# Tuning a nanobody against a fungal peptidylprolyl isomerase

The target is a fungal peptidylprolyl isomerase: MGVTVERLGGGDGQNFPKPGDKVTIHYSGTLKSNGNKFDASYDRNAPFTCTIGVGQVIKGWDEGVPQLSVGEKAKLHVTHDYAYGDRGFPPVIPAKSDLIFEVELLKIN

The starting nanobody, numbered sequentially along its chain: QVQLVESGGGLVQAGGSLRLSCAASGSISNVLVEGWYRQAPGKQRELVAAIDRKGKIEYADSVKGRFTLSRDNAKNTVYLQMNSLKPEDTAVYYCNVWNGIDYWGQGTQVTVSS

The predicted pose of the binder on its target:
């Protein structure tokens, strides 16, 4: 259904992002088709910061990340229509790519 | 707010050349992809050329051999050299930068007359 959250553990069970919150996340993204990593914040030793729930990032993150509490790790299984769709992001992400993100929600605001 | 500013557009005769440049007004960290898209009237915005961190470039088939994308990392500027221009290249050309967040310029008009 666009994005499926596979919980990997952790999380405080209490502090969940709301639309408009600034979230800080470590992530690793792979192409579902071949398992190839296209990006990871871990490789840069720098977490990624964005505003969630407002369309700044892909729909799979906007809907998946708010299901995590602070400190939680999960895999987000994202169909291409909830990712970059027909456009993709060539040359990094081909058109119509389903993506898997392993994410760790580090903090909210 | 960081803004992307395109320059180099204009009116040119078929067979001519233009060089587009895109500069950021500030710093965008951890850029993964940068390049150019275009949109002709009544059509969807389409990729022209894009380059990743490793220097891999993808060109639209319609521009291969005619357009060259290059990057000057010292100036944080991306260039699109457009040669052998055709009327069908007429469009608004948009600079694009992506670091997980999508950044777009306002666009620059390129018009190729026959």
């Amino acid at each position: 259904m666009g994005v499926t959250v596979e919980r990997l553990g952790g999380g405080d069970g209490q502090n969940f992002p709301k639309p408009g919150d600034k979230v800080t996340i470590h992530y690793s993204g792979t192409l579902k088709s071949n398992g190839n990593k296209f990006d990871a914040s871990y490789d840069r030793n720098a977490p990624f910061t964005c505003t969630i729930g407002v369309g700044q990032v892909i729909k799979g993150w906007d809907e998946g990340v708010p299901q995590l509490s602070v400190g939680e790790k999960a895999k987000l299984h994202v169909t291409h229509d909830y990712a970059y769709g027909d456009r993709g992001f060539p040359p990094v992400i081909p058109a119509k790519s389903d993506l898997i993100f392993e994410v760790e929600l580090l903090k909210i605001n | 707010q960081v803004q992307l500013v395109e320059s180099g557009g204009g009116l040119v005769q078929a067979g001519g050349s233009l060089r587009l440049s895109c500069a950021a007004s500030g710093s965008i960290s951890n850029v993964l992809v940068e390049g150019w898209y275009r949109q002709a009237p009544g059509k969807q915005r389409e990729l022209v050329a894009a380059i990743d961190r490793k220097g891999k470039i993808e060109y639209a088939d319609s521009v291969k051999g005619r357009f060259t994308l290059s990057r000057d990392n010292a100036k944080n500027t991306v260039y699109l050299q457009m040669n052998s221009l055709k009327p069908e290249d007429t469009a608004v050309y948009y600079c694009n930068v992506w670091n997980g967040i999508d950044y777009w310029g306002q666009g620059t008009q390129v018009t190729v007359s026959s």

The structures and binding outcomes here are all computed predictions, with no measurements behind them.

## CDR1 and CDR3 near target R44, R87 and F89

The first trial makes the replacement N30S, and predicted recognition of the target continues essentially unaltered. In the binder's CDR1, N30 rests against target R44. Serine keeps that contact and adds a hydrogen bond, to no evident benefit. The starting design remains the reference, the best design so far, on which each trial is built.

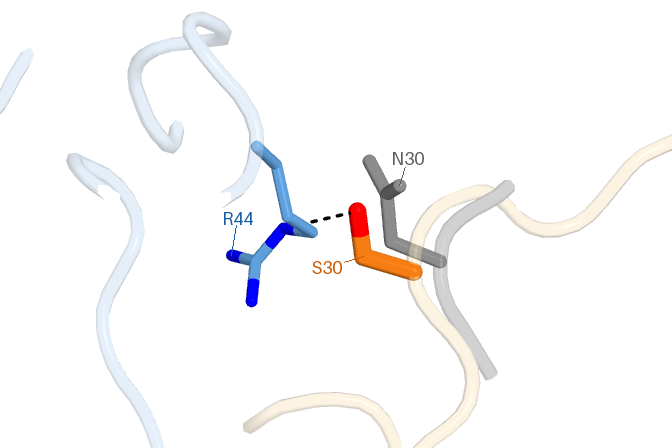
N30S beside target R44, with the old side chain in gray, the new one in orange and target residues in blue. In every panel, a dashed line is a polar contact in that particular model; only those that persist from model to model count as bonds in the text.

With D102E, the predicted affinity of the binder for the target rises sharply. Both acids at this CDR3 position form a salt bridge with target R87 and touch target F89, but the surrounding contacts shift. Binder N96 meets F89 and binder W98 reaches target V92, while binder V33 leaves F89 and binder Y37 and N96 lose their hydrogen bonds to R87. This rearrangement may matter, though the contacts do not explain so large a gain. D102E joins the reference.

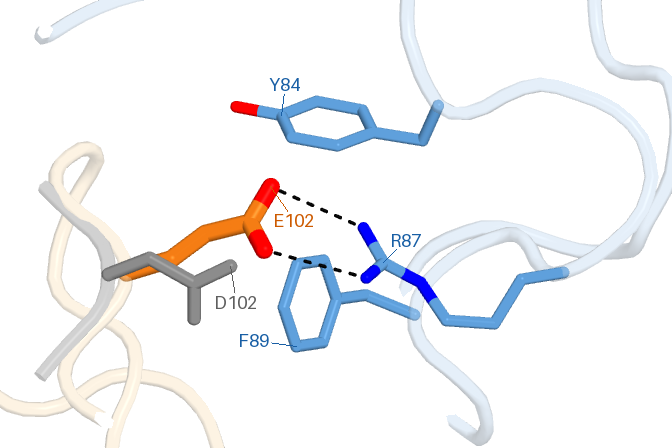
D102E with target Y84, R87 and F89.

N96I: no real change in predicted binding. Isoleucine leans on target F89 as asparagine does, and binder V33 regains its contact with that ring. This CDR3 position apparently accepts a nonpolar side chain of similar size without rewarding it, so N96 stays.

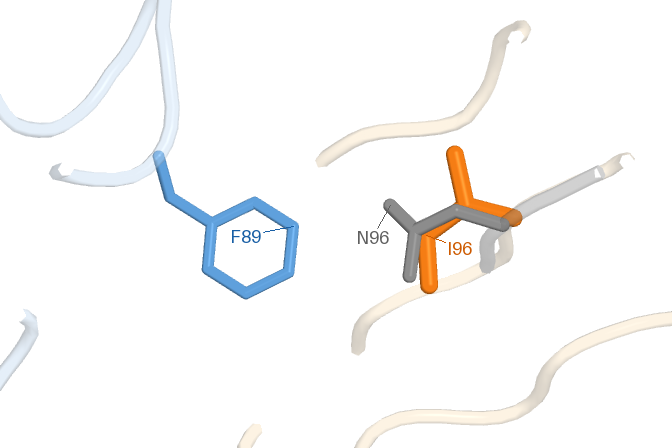
N96I next to target F89.

For binding to the target, L32I is predicted to be beneficial. Leucine at this CDR1 position touches target D39, and isoleucine reaches target V92 as well. Binder V33 also picks up target F89, and binder D52 picks up V92. Isoleucine branches closer to the backbone, a shape that may sit more snugly against the target's hydrophobic loop. The reference now carries L32I and D102E.

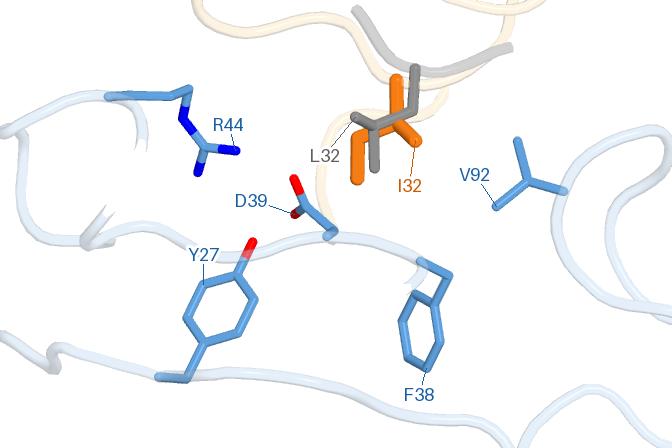
L32I among target Y27, F38, D39, R44 and V92.

## Polarity and charge around target F48, D39 and R87

Should I101Q be made, modelled recognition of the target deteriorates badly. I101, in CDR3, lies against target F48 and Q56, and glutamine touches the same residues. Binder Y37 and N96 even recover their hydrogen bonds to target R87. The likely cost is chemical, since a polar amide is a poorer partner for a phenyl ring than a branched hydrocarbon is. I101 is kept.

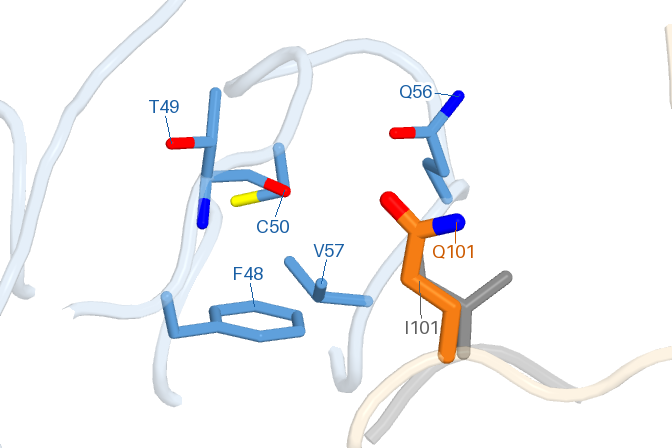
I101Q with target F48, T49, C50, Q56 and V57.

With I32E, the computed affinity falls steeply. Glutamate forms a salt bridge with target R44, but it also brings its negative charge close to target D39 and gives up isoleucine's contact with V92. Binder N30 loses a hydrogen bond to R44, and binder V33 comes away from target F89 and P91. Repulsion and lost packing probably outweigh the new ion pair, and the reference keeps I32.

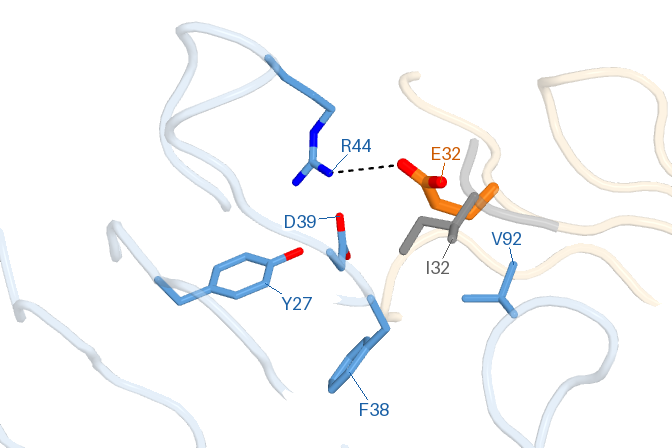
I32E among target Y27, F38, D39, R44 and V92.

E102G: a far worse binder, by prediction. Glycine has no side chain to take over the salt bridge to target R87 or the contact with F89. The complex can no longer be modelled reliably, so its new contacts are unknown, but the result suggests that the acid helps hold the binder in place. E102 stays.

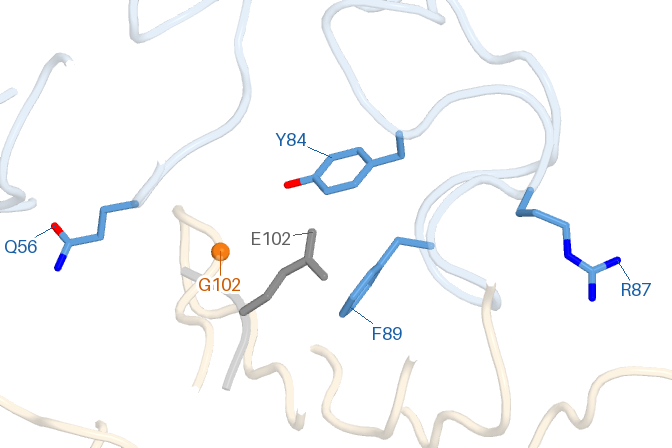
E102G with target Q56, Y84, R87 and F89.

For predicted binding, I101R is very harmful. Arginine still lies along target F48 and Q56. Binder Y37 and N96 gain hydrogen bonds to target R87 and binder W104 touches it, while N96 leaves F89. As with glutamine, extra contacts at R87 do not compensate. Both results suggest that the surface around F48 prefers a hydrophobic partner, and I101 is retained.

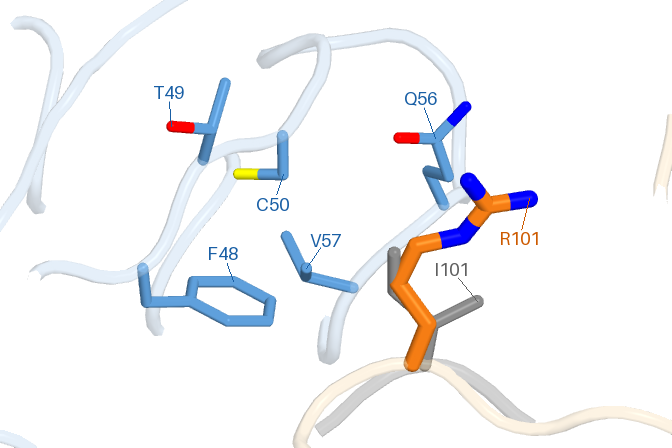
I101R with target F48, T49, C50, Q56 and V57.

## Side-chain size and chemistry in CDR3

If N96Y is made, recognition of the target is expected to deteriorate severely. Tyrosine touches target F89, as asparagine does, but binder V33 loses that ring and binder E58 loses target P90. Pairing aromatic rings is often favorable, yet here the bulk seems to push neighboring binder residues off the target loop. The reference is unchanged.

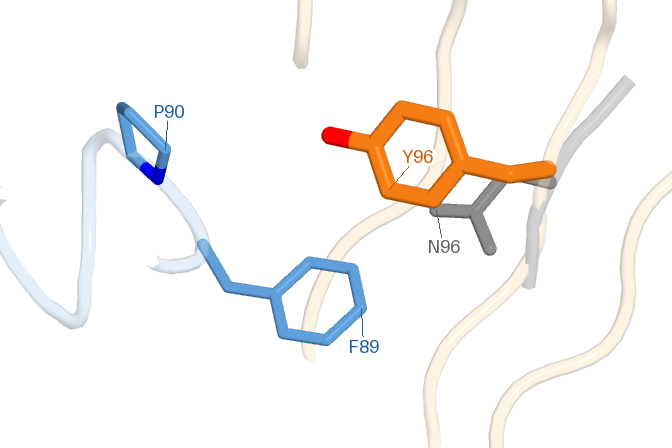
N96Y beside target F89 and P90.

With N99F, predicted affinity drops a long way. Binder N99, in CDR3, only grazes target F48, and with phenylalanine there the model finds no trustworthy arrangement of the complex. The ring may not fit, or the loop may depend on asparagine for its shape; there are no reliable contacts to decide between these ideas. N99 stays.

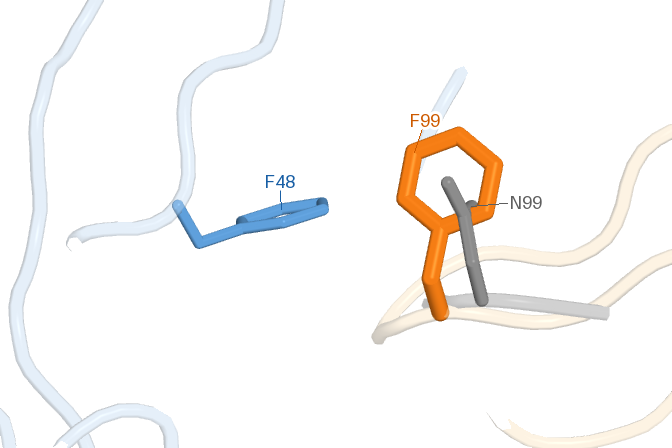
N99F near target F48.

N96D: about the same modelled binding. Aspartate trades asparagine's contact with target F89 for a salt bridge with target R87, and binder Y37 gains a hydrogen bond to that arginine. The exchange appears to come out even, perhaps because binder E102 already pairs with R87. The replacement is not carried forward.

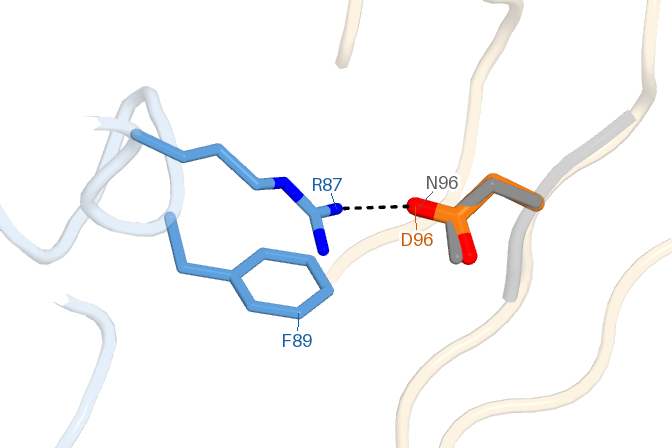
N96D with target R87 and F89.

For binding to the target, N96F is computed to be highly damaging. Phenylalanine keeps the contact with target F89, but binder V33 loses both F89 and P91. Since the ring is costly with or without tyrosine's hydroxyl, while isoleucine and aspartate are tolerated, size looks like the limit at this position. The reference keeps N96.

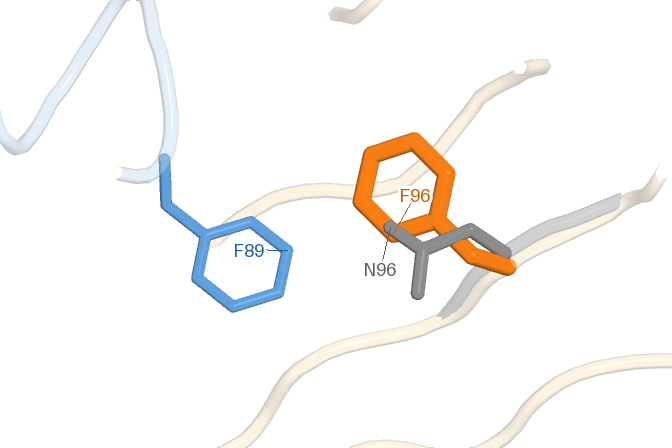
N96F next to target F89.

Should E102Y be made, predicted recognition of the target becomes far worse. Tyrosine offers a large side chain but no negative charge to continue the salt bridge with target R87. As with glycine, the binder's placement becomes too uncertain to read contacts from. The missing acid is the simplest explanation for both results, and E102 is retained.

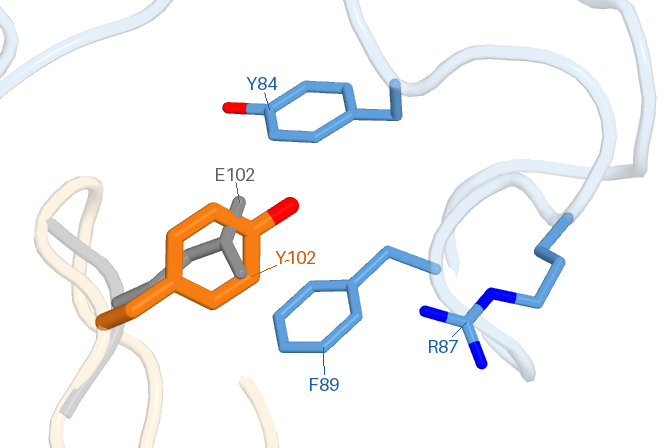
E102Y with target Y84, R87 and F89.

With N99L, the expected affinity falls, though less than with phenylalanine. Leucine only brushes target F48, just as asparagine does. Binder N96 loses target F89, while binder Y37 gains a hydrogen bond to target R87. A hydrophobic side chain apparently finds little to bury itself against here, and N99 remains.

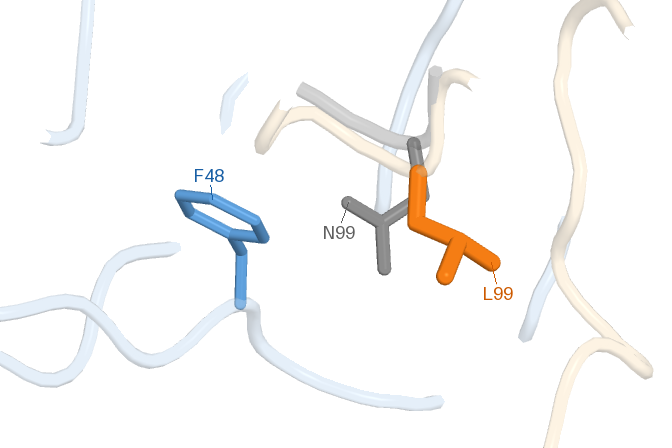
N99L near target F48.

## The target's aromatic pocket and surrounding loops

G100L: a better binder, according to the prediction. Glycine at this CDR3 position makes only glancing contact with target F48, Q56, V57 and Y84. Leucine settles against target Y27, F48 and W61, probably filling an aromatic pocket that glycine leaves empty. Unlike the neighboring position 99, this one gives a leucine something to nestle into. G100L joins L32I and D102E in the reference.

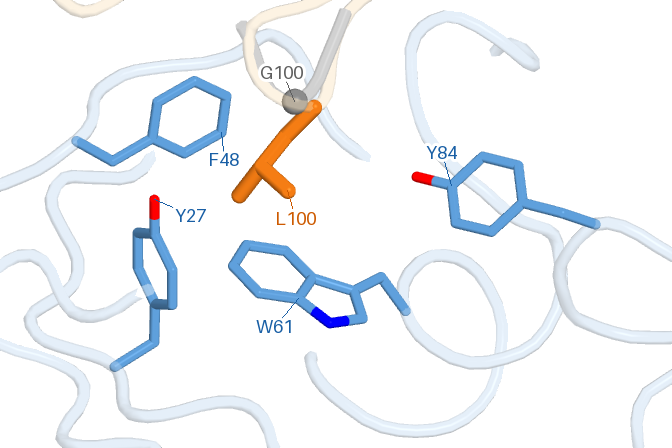
G100L among target Y27, F48, W61 and Y84.

For predicted binding, E102D is inconsequential. Aspartate keeps the salt bridge to target R87 and the contact with F89. Binder Y37 swaps its packing against R87 for a hydrogen bond, N96 trades F89 for a hydrogen bond to R87, W104 gains contact with R87, and I32 loses target V92.

This reverses the replacement that earlier brought a large predicted gain, but the binder has since acquired I32 and L100. Glutamate's advantage therefore seems to depend on the rest of the interface, whereas the charge is common to both tolerated residues. E102 stays in the reference.

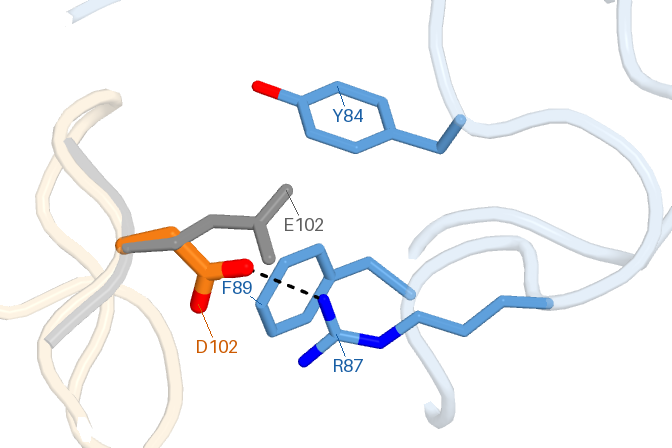
E102D with target Y84, R87 and F89.

If V33L is made, modelled recognition of the target deteriorates. Both side chains at this CDR1 position touch target F89, P91 and V92. With leucine, binder D52 loses P91 and V92, and binder Y37 stops resting on target R87. New contacts from binder W98 to V92, E102 to target Y84 and W104 to F89 do not make up the difference. The longer side chain may wedge the target loop away from CDR2, and V33 is kept.

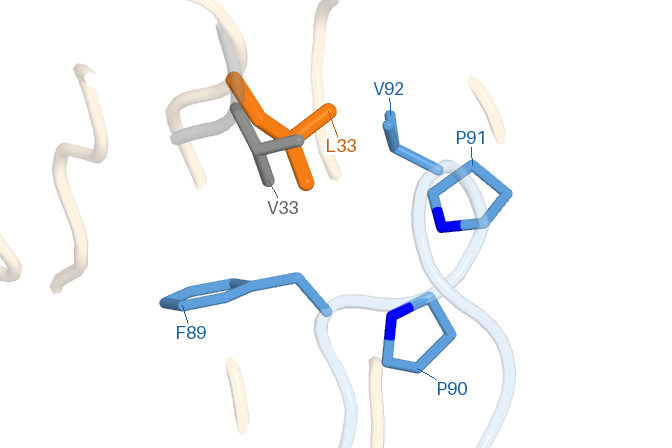
V33L against target F89, P90, P91 and V92.

With N30S, now tried on the improved reference, the predicted affinity stays about where it was. Asparagine and serine both touch target R44 and hydrogen bond to it. Binder W98 gains target V92 as binder I32 loses it. Either small polar residue seems to serve, and the reference keeps N30.

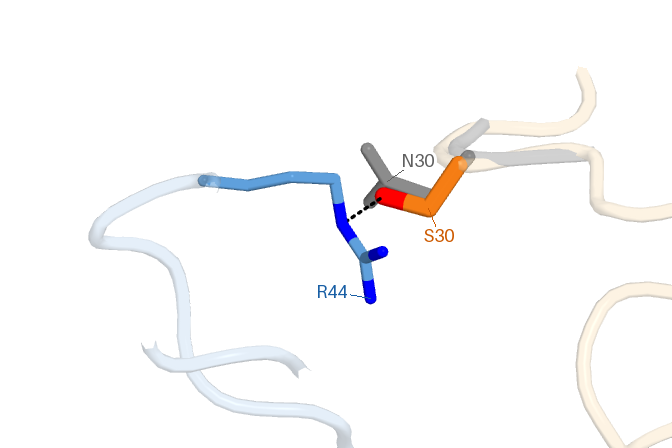
N30S beside target R44.

## What this target wants from a binder

The best design overall is L32I/G100L/D102E, which has a confidently modelled interface and is predicted to bind far better than the starting nanobody.

Its sequence is: QVQLVESGGGLVQAGGSLRLSCAASGSISNVIVEGWYRQAPGKQRELVAAIDRKGKIEYADSVKGRFTLSRDNAKNTVYLQMNSLKPEDTAVYYCNVWNLIEYWGQGTQVTVSS

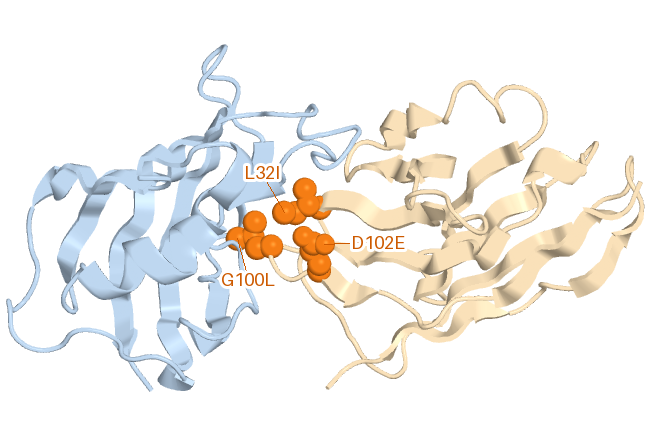
The whole final complex, with the target in pale blue, the binder in pale orange and the side chains that differ from the start as orange spheres.

The predictions favor a CDR3 that combines hydrophobic packing with an acidic anchor. Leucine at binder position 100 sits against target Y27, F48 and W61, and isoleucine at 101 covers F48 and Q56. Position 102 calls for an acid facing target R87, with glutamate ahead in the starting design and aspartate comparable in the improved one. Binder W98 touches target F38, Y84, F89 and I93 and hydrogen bonds to Y84, though no trial tests its contribution.

In CDR1, the predictions favor compact, branched hydrophobic residues: isoleucine at 32 beside target D39 and V92, and valine at 33 against F89, P91 and V92. Binder L47, D52, K56 and E58, also untested, line the same target loop. There is some freedom at binder position 30, which takes asparagine or serine, and at 96, which takes asparagine, aspartate or isoleucine.

The predictions argue against aromatic rings at binder position 96, leucine or phenylalanine at 99, glutamine or arginine at 101, and removing the acid at 102. They also disfavor leucine at 33 and a negative charge at 32, close to target D39. Added hydrogen bonds and salt bridges bring no dependable predicted gain on this target, so the better bet is to fit its hydrophobic surfaces closely while keeping R87 paired.